A cysteine, set in a loop and accompanied by several arginines, distinguished the site addressed on arsenate reductase from Chitinophagaceae. The binder was a nanobody. All structures and outcomes below were computed, not measured, and may not reflect real binding.

Target sequence: MITLLHINTCSKSRCALDFVQTSHQEFEIRDYIADPLNKAELQDLLEKLKAKPLDIIRKGALLFKEQYEGKVLSDAEWIEVLVEHPALLERPILIDGEVALVGRPPERIAAYLQTKG

Starting nanobody: QVQLVESGGGLVQAGGSLRLSCAVSGRISSNYAAGWFRQAPGKEREFVATILWSSGRTLYADSVKGRFTISRDTAKNMVFLQMNSLKIEDTALYYCAVGQVYEYDLYNDPDEYEYWGQGTQVTVSS

The predicted pose of the binder on its target:
Amino acid sequence: MITLLHINTCSKSRCALDFVQTSHQEFEIRDYIADPLNKAELQDLLEKLKAKPLDIIRKGALLFKEQYEGKVLSDAEWIEVLVEHPALLERPILIDGEVALVGRPPERIAAYLQTKG
Amino acid sequence: QVQLVESGGGLVQAGGSLRLSCAVSGRISSNYAAGWFRQAPGKEREFVATILWSSGRTLYADSVKGRFTISRDTAKNMVFLQMNSLKIEDTALYYCAVGQVYEYDLYNDPDEYEYWGQGTQVTVSS
Repeated sequence: MITLLHINTCSKSRCALDFVQTSHQEFEIRDYIADPLNKAELQDLLEKLKAKPLDIIRKGALLFKEQYEGKVLSDAEWIEVLVEHPALLERPILIDGEVALVGRPPERIAAYLQTKG
Repeated sequence: QVQLVESGGGLVQAGGSLRLSCAVSGRISSNYAAGWFRQAPGKEREFVATILWSSGRTLYADSVKGRFTISRDTAKNMVFLQMNSLKIEDTALYYCAVGQVYEYDLYNDPDEYEYWGQGTQVTVSS
């Protein structure tokens, strides 16, 4: 079961959704703004991504630049930032069982779907 | 449905000034930002400035801070970019854009902006 963390206002997220839809594979959409990931879900996601929390924070947002840029926080503290501010989560993200990947560029998602067959 | 039309581009000497305007058709909600982006030939679209429609809070690219000023007129549904102390490297096609924001935040990523104008050319000569 594929889950796409998605928001329709992001052009790269829409591109990833089109790739998933045209793959004809079973999938779900998670609107992570309206239905935010909790701490356990973020920890699980980071394990699948093999990533640090700071790697999936949108550093171009003014909120990040003003409140967090340059600060030294622990991984647990960065996860709490993502819990408090779901809109800071990078997107799109594809989750498929034990695999997760960030769709930037969204063609990474298309390539993954082609190899899954 | 939102449409954007830029104007005010042209040829200007280095050190000069130019004012860009963007007329926005349709209603802009308070949770939107309006911004300016630019693209030089062979380069990716680059963030210039953005302004929160509700409060007028702004965000600028480092390369334009102190030289460019974004503003908006909510009554006339217009966005402006005052460009002073222009440099040759400011030469580009300038785009107006609007997009939804969350928690009154502002973004420098073009992917955040849903609606775009067709652009107005700014050419800075030596």

Residues are numbered sequentially along each chain, and all mutations were in the nanobody.

## Mutant 1

Q100→K and E114→Q were made in CDR3, where Q100 packed against target T9 and E114 had no steady contact. This variant of the starting design was predicted to be a much stronger binder and became the current lead. K100 kept the packing, while Q114 also lay against T9 and hydrogen-bonded to its backbone. An amide can donate a hydrogen bond where a carboxylate cannot, which may have helped, although neither mutation was tested alone.

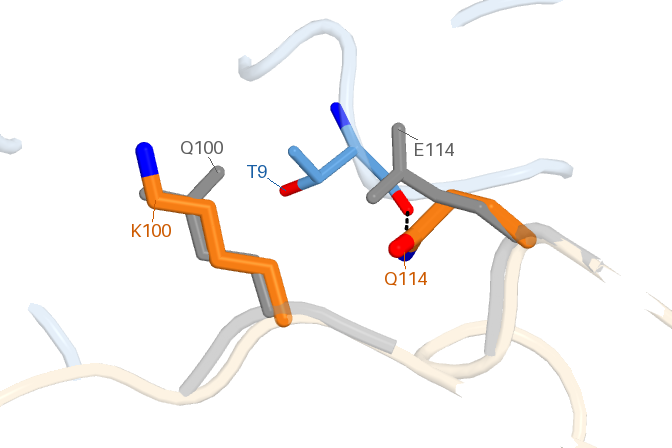
Q100→K and E114→Q beside target T9, with old side chains gray, new ones orange and target residues blue. These views use one predicted model apiece and draw its polar contacts as dashes; the description keeps to bonds found in a majority of the models.

## Mutant 2

A34→M in CDR1 accompanied Y107→F and E112→D in CDR3. A34 had no steady contact, Y107 packed on target R58 and A61, and E112 formed salt bridges with target R58 and R91. Following these mutations, predicted binding was enhanced, and all were carried forward. M34 stayed off the target, F107 additionally reached target A87 and L88, and D112 kept the salt bridges. Nanobody D109 gained salt bridges to the same arginines, and Y102 gained packing on target T9. The shorter acid may have let the loop settle closer.

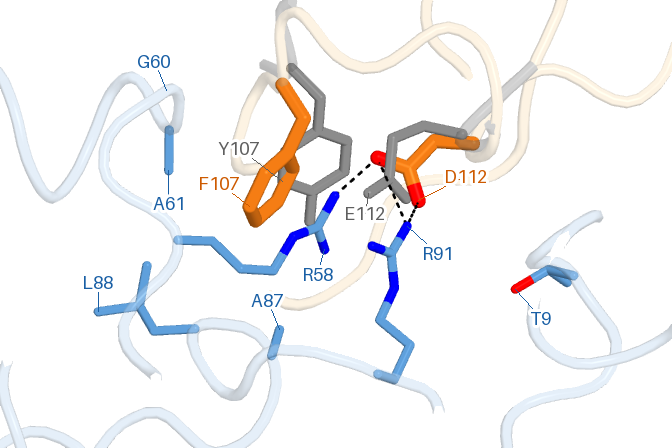
Y107→F and E112→D near target R58, A61, A87, L88 and R91.

## Mutant 3

R57→N in CDR2 was combined with N108→D and D111→P in CDR3. R57 formed a salt bridge with target E66, and N108 packed on target G60. D111 hydrogen-bonded to target S11, partly backbone to backbone, and paired with target K12 and R104. The prediction marked this mutant as probably a far worse binder. No reliable complex emerged. Proline lacks both the charge and the backbone NH of aspartate, making it a plausible contributor.

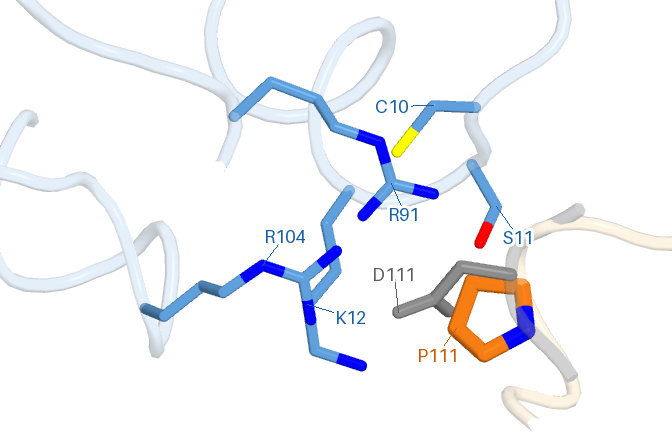
D111→P overlaid on the earlier design's pose, near target S11, K12 and R104.

## Mutant 4

L59→I altered a CDR2 residue resting on target K65, and F107→M replaced the ring against target R58, A61, A87 and L88. As a variant of the current lead, this was a much weaker predicted binder. Its placement was uncertain. Both mutations preserved hydrophobicity, so shape may have mattered.

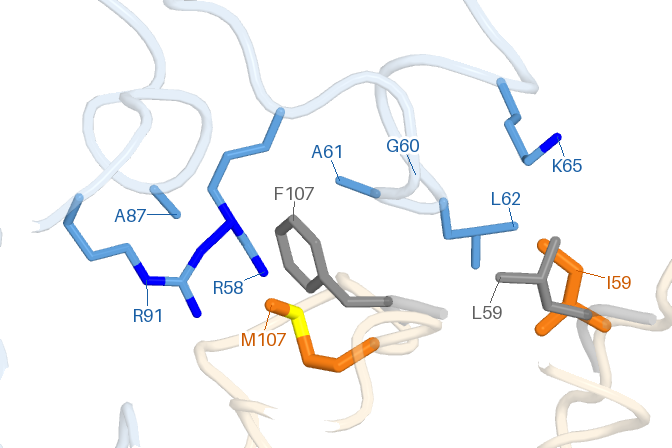
F107→M and L59→I near target R58, A61, L62 and K65.

## Mutant 5

D105→E and L106→F changed neighboring CDR3 residues. D105 hydrogen-bonded to the backbone of target L62 and L63, while L106 packed on L62 and shared a backbone hydrogen bond with it. After these mutations, modelled binding was greatly reduced. F106 kept the leucine's contacts, but E105 lost the bond to L62, and nanobody F107 lost target L88. The larger side chains may have displaced a closely fitted stretch of loop.

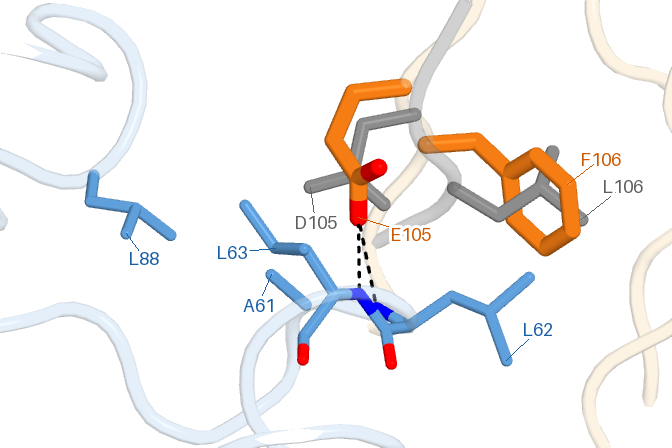
D105→E and L106→F beside target L62 and L63.

## Mutant 6

K100→R changed the residue packed on target T9, and F107→L changed the ring beside target R58 and A61. The pair was computed to be a far poorer binder. No dependable pose was found. Position 100 kept its charge, whereas 107 lost the flat face that suits packing on arginine, though either mutation could have been responsible.

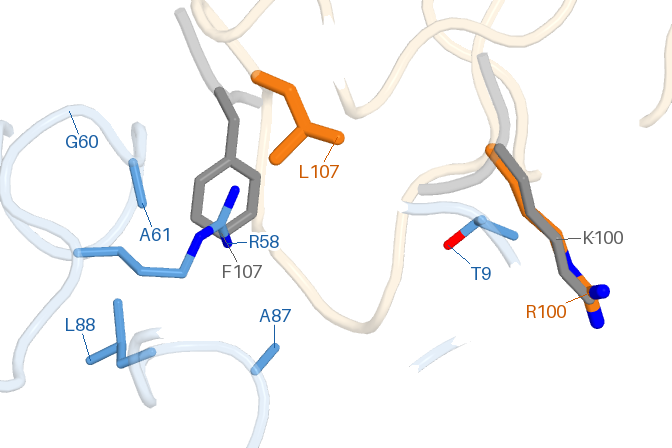
F107→L and K100→R near target T9, R58 and A61.

## Mutant 7

T58→D in CDR2 joined L106→R and D112→P. Nanobody T58 only grazed target L62, L106 packed on it, and D112 paired with target R58 and R91. This variant was expected to bind much more weakly than the current lead. Its orientation was unresolved. Adding a positive charge and removing an acid from CDR3 probably suited the arginine-rich site poorly.

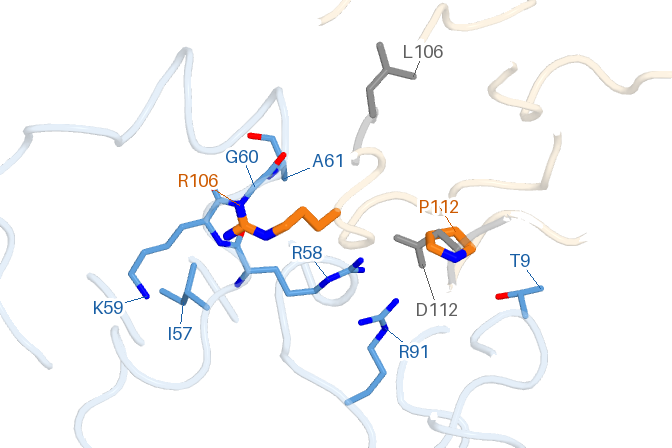
L106→R and D112→P overlaid on the earlier design's pose, near target R58, A61 and R91.

## Mutant 8

R57→W and N108→M replaced the partners of target E66 and G60, respectively. With these mutations, predicted binding fell sharply. The nanobody could not be placed with confidence. Tryptophan cannot form the salt bridge to E66, a possible cause that was not separated from the change at 108.

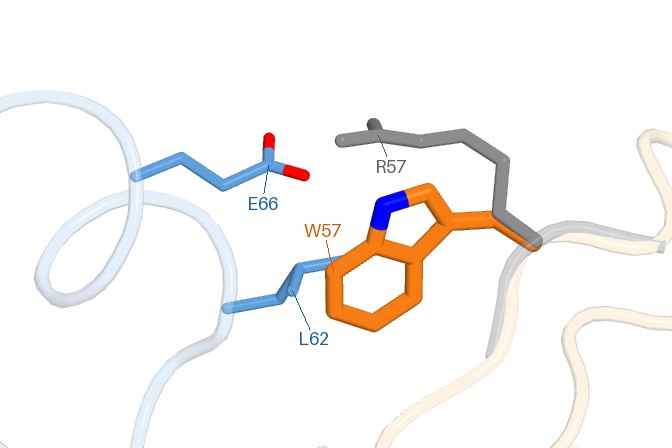
R57→W overlaid on the earlier design's pose, near target L62 and E66.

## Mutant 9

K100→G, F107→V and D109→Y were made together. K100 packed on target T9, F107 lay against target R58, A61, A87 and L88, and D109 paired with target R58, R91 and R104. The computed verdict was a probably much worse binder. No credible arrangement was obtained, perhaps because packing and charge pairing were removed at once.

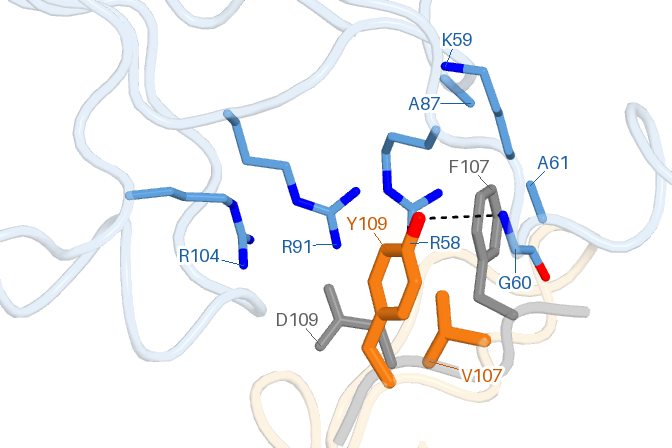
F107→V and D109→Y near target R58, A61, R91 and R104.

## Mutant 10

F107→R, N108→T and D112→E altered residues that met target R58, G60 and R91, among others. Relative to the current lead, the mutant was a far weaker predicted binder. Its pose was unreliable. Glutamate at 112 had formed salt bridges in the starting design, so an arginine facing target R58 seemed the likelier liability.

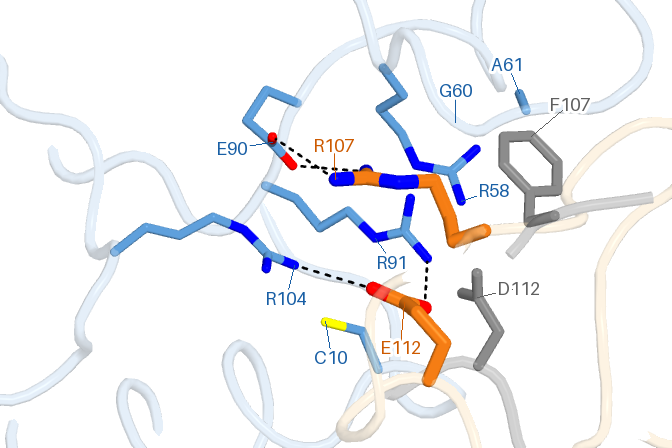
F107→R and D112→E near target R58, G60 and R91.

## Mutant 11

D109→Q replaced the acid paired with target R58, R91 and R104, and Q114→T replaced the amide bonded to the backbone of target T9. Following the mutations, computed binding was greatly reduced. Q109 only brushed those arginines and target E90, and T114 scarcely reached T9. Nanobody D111 gained packing on target C10 but lost a hydrogen bond to S11, and F107 lost target L88. Lost charge at 109 and shorter reach at 114 probably both contributed.

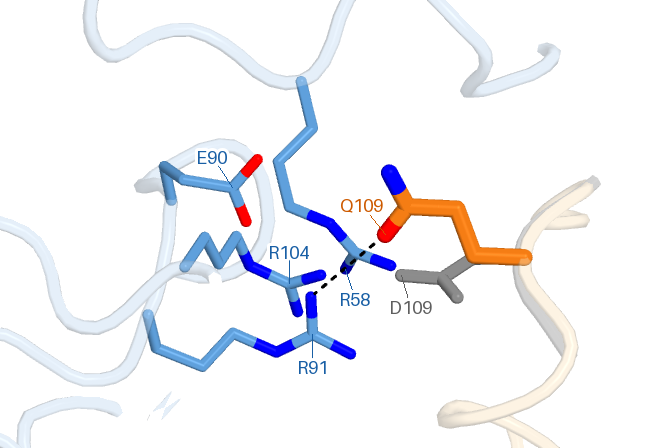
D109→Q near target R58, E90, R91 and R104.

## Mutant 12

D111→N and D112→Y replaced the acids paired with target K12 and R104, and with target R58 and R91, respectively. The result was, by prediction, a far worse binder. No well-defined complex formed in the model. Neutralizing both acids presumably left the basic patch poorly compensated.

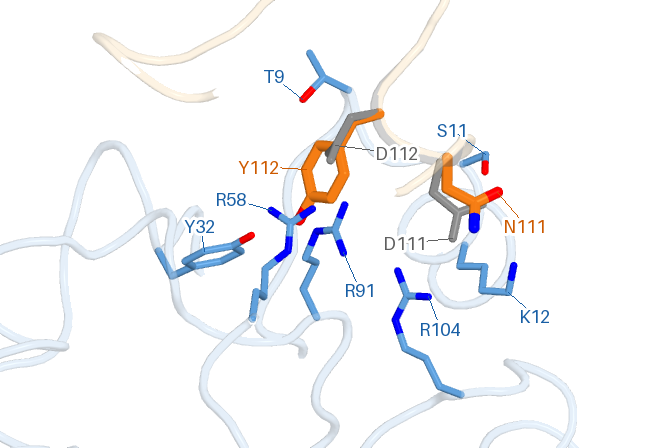
D111→N and D112→Y overlaid on the earlier design's pose, near target K12, R58, R91 and R104.

## Mutant 13

V101→T changed a CDR3 residue without steady target contact, and F107→Y restored the original ring beside target R58, A61, A87 and L88. This variant was predicted to be a stronger binder and became the current lead. T101 made no steady contact, and Y107 kept only R58 and A61. Nanobody Y102 gained target A87 but lost its packing on T9, and D109 lost target R58. These contacts did not explain the gain.

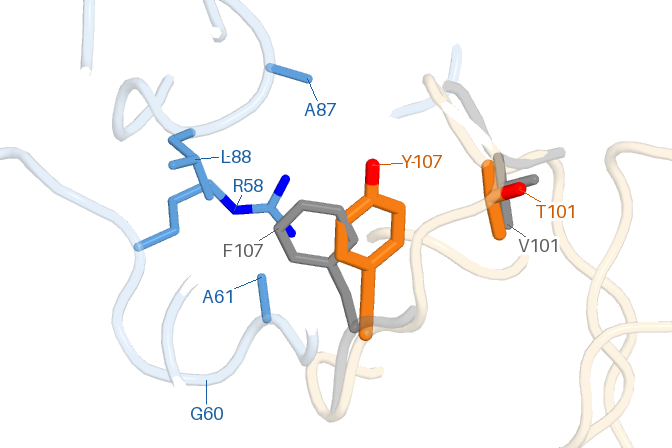
F107→Y and V101→T with target R58, A61, A87 and L88.

## Mutant 14

N108→L replaced the residue on target G60, and D109→S replaced the acid paired with target R91 and R104. After these mutations, predicted binding was reduced. L108 kept G60, added a backbone hydrogen bond to it and reached target K65, but S109 had no steady contact. Elsewhere, nanobody R57 gained target L62, while L59 lost target K65 and Y102 lost target I7. The added contacts apparently did not offset the missing salt bridges.

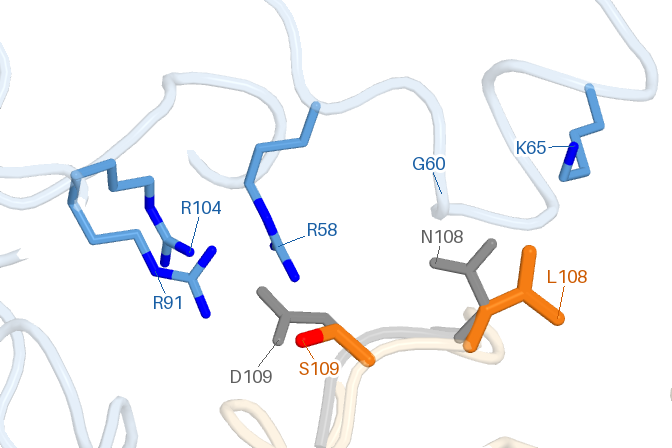
N108→L and D109→S near target G60, K65, R91 and R104.

## Mutant 15

Y107→T replaced the ring on target R58 and A61, and D111→E lengthened the acid engaging target S11, K12 and R104. The model indicated a probably far worse binder. Its position on the target was indeterminate. Charge was conserved, which pointed to the missing ring, the longer acid or both.

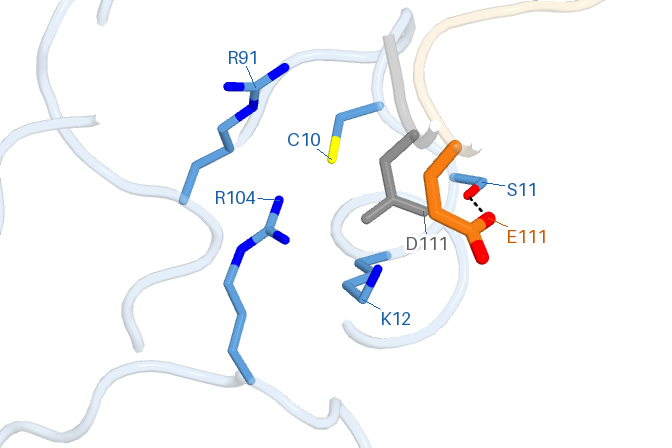
D111→E near target S11, K12 and R104.

## Final design and target preferences

Mutant 13 was the best overall and was predicted to bind far better than the start, with a confidently modelled interface. It carried A34→M, Q100→K, V101→T, E112→D and E114→Q.

Final nanobody: QVQLVESGGGLVQAGGSLRLSCAVSGRISSNYAMGWFRQAPGKEREFVATILWSSGRTLYADSVKGRFTISRDTAKNMVFLQMNSLKIEDTALYYCAVGKTYEYDLYNDPDDYQYWGQGTQVTVSS

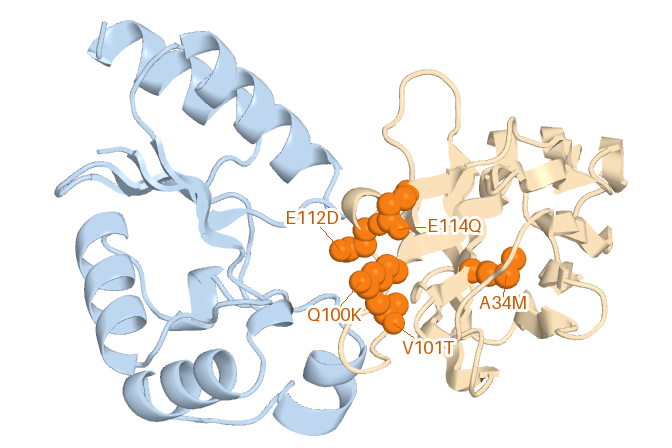
The whole final complex, with the target pale blue, the nanobody pale orange and side chains differing from the start as orange spheres.

Because every mutant combined mutations, the preferences at individual positions remained inferences. The predictions favored aspartates at nanobody positions 109, 111 and 112, facing target K12, R58, R91 and R104. They also favored an aromatic ring at 107 against target R58 and A61, with no clear choice between tyrosine and phenylalanine.

Around this core, the favored designs placed nanobody D105 and L106 against the target's L62–L63 segment, and K100 and Q114 at target T9. They retained R57 opposite target E66 and N108 on target G60. Y102, on target I7 and I33, and E103, bonded to target H85, were never varied. The predictions argued against mutants that neutralized the CDR3 aspartates, put proline at 111 or 112, removed the ring at 107, or enlarged 105 and 106 together.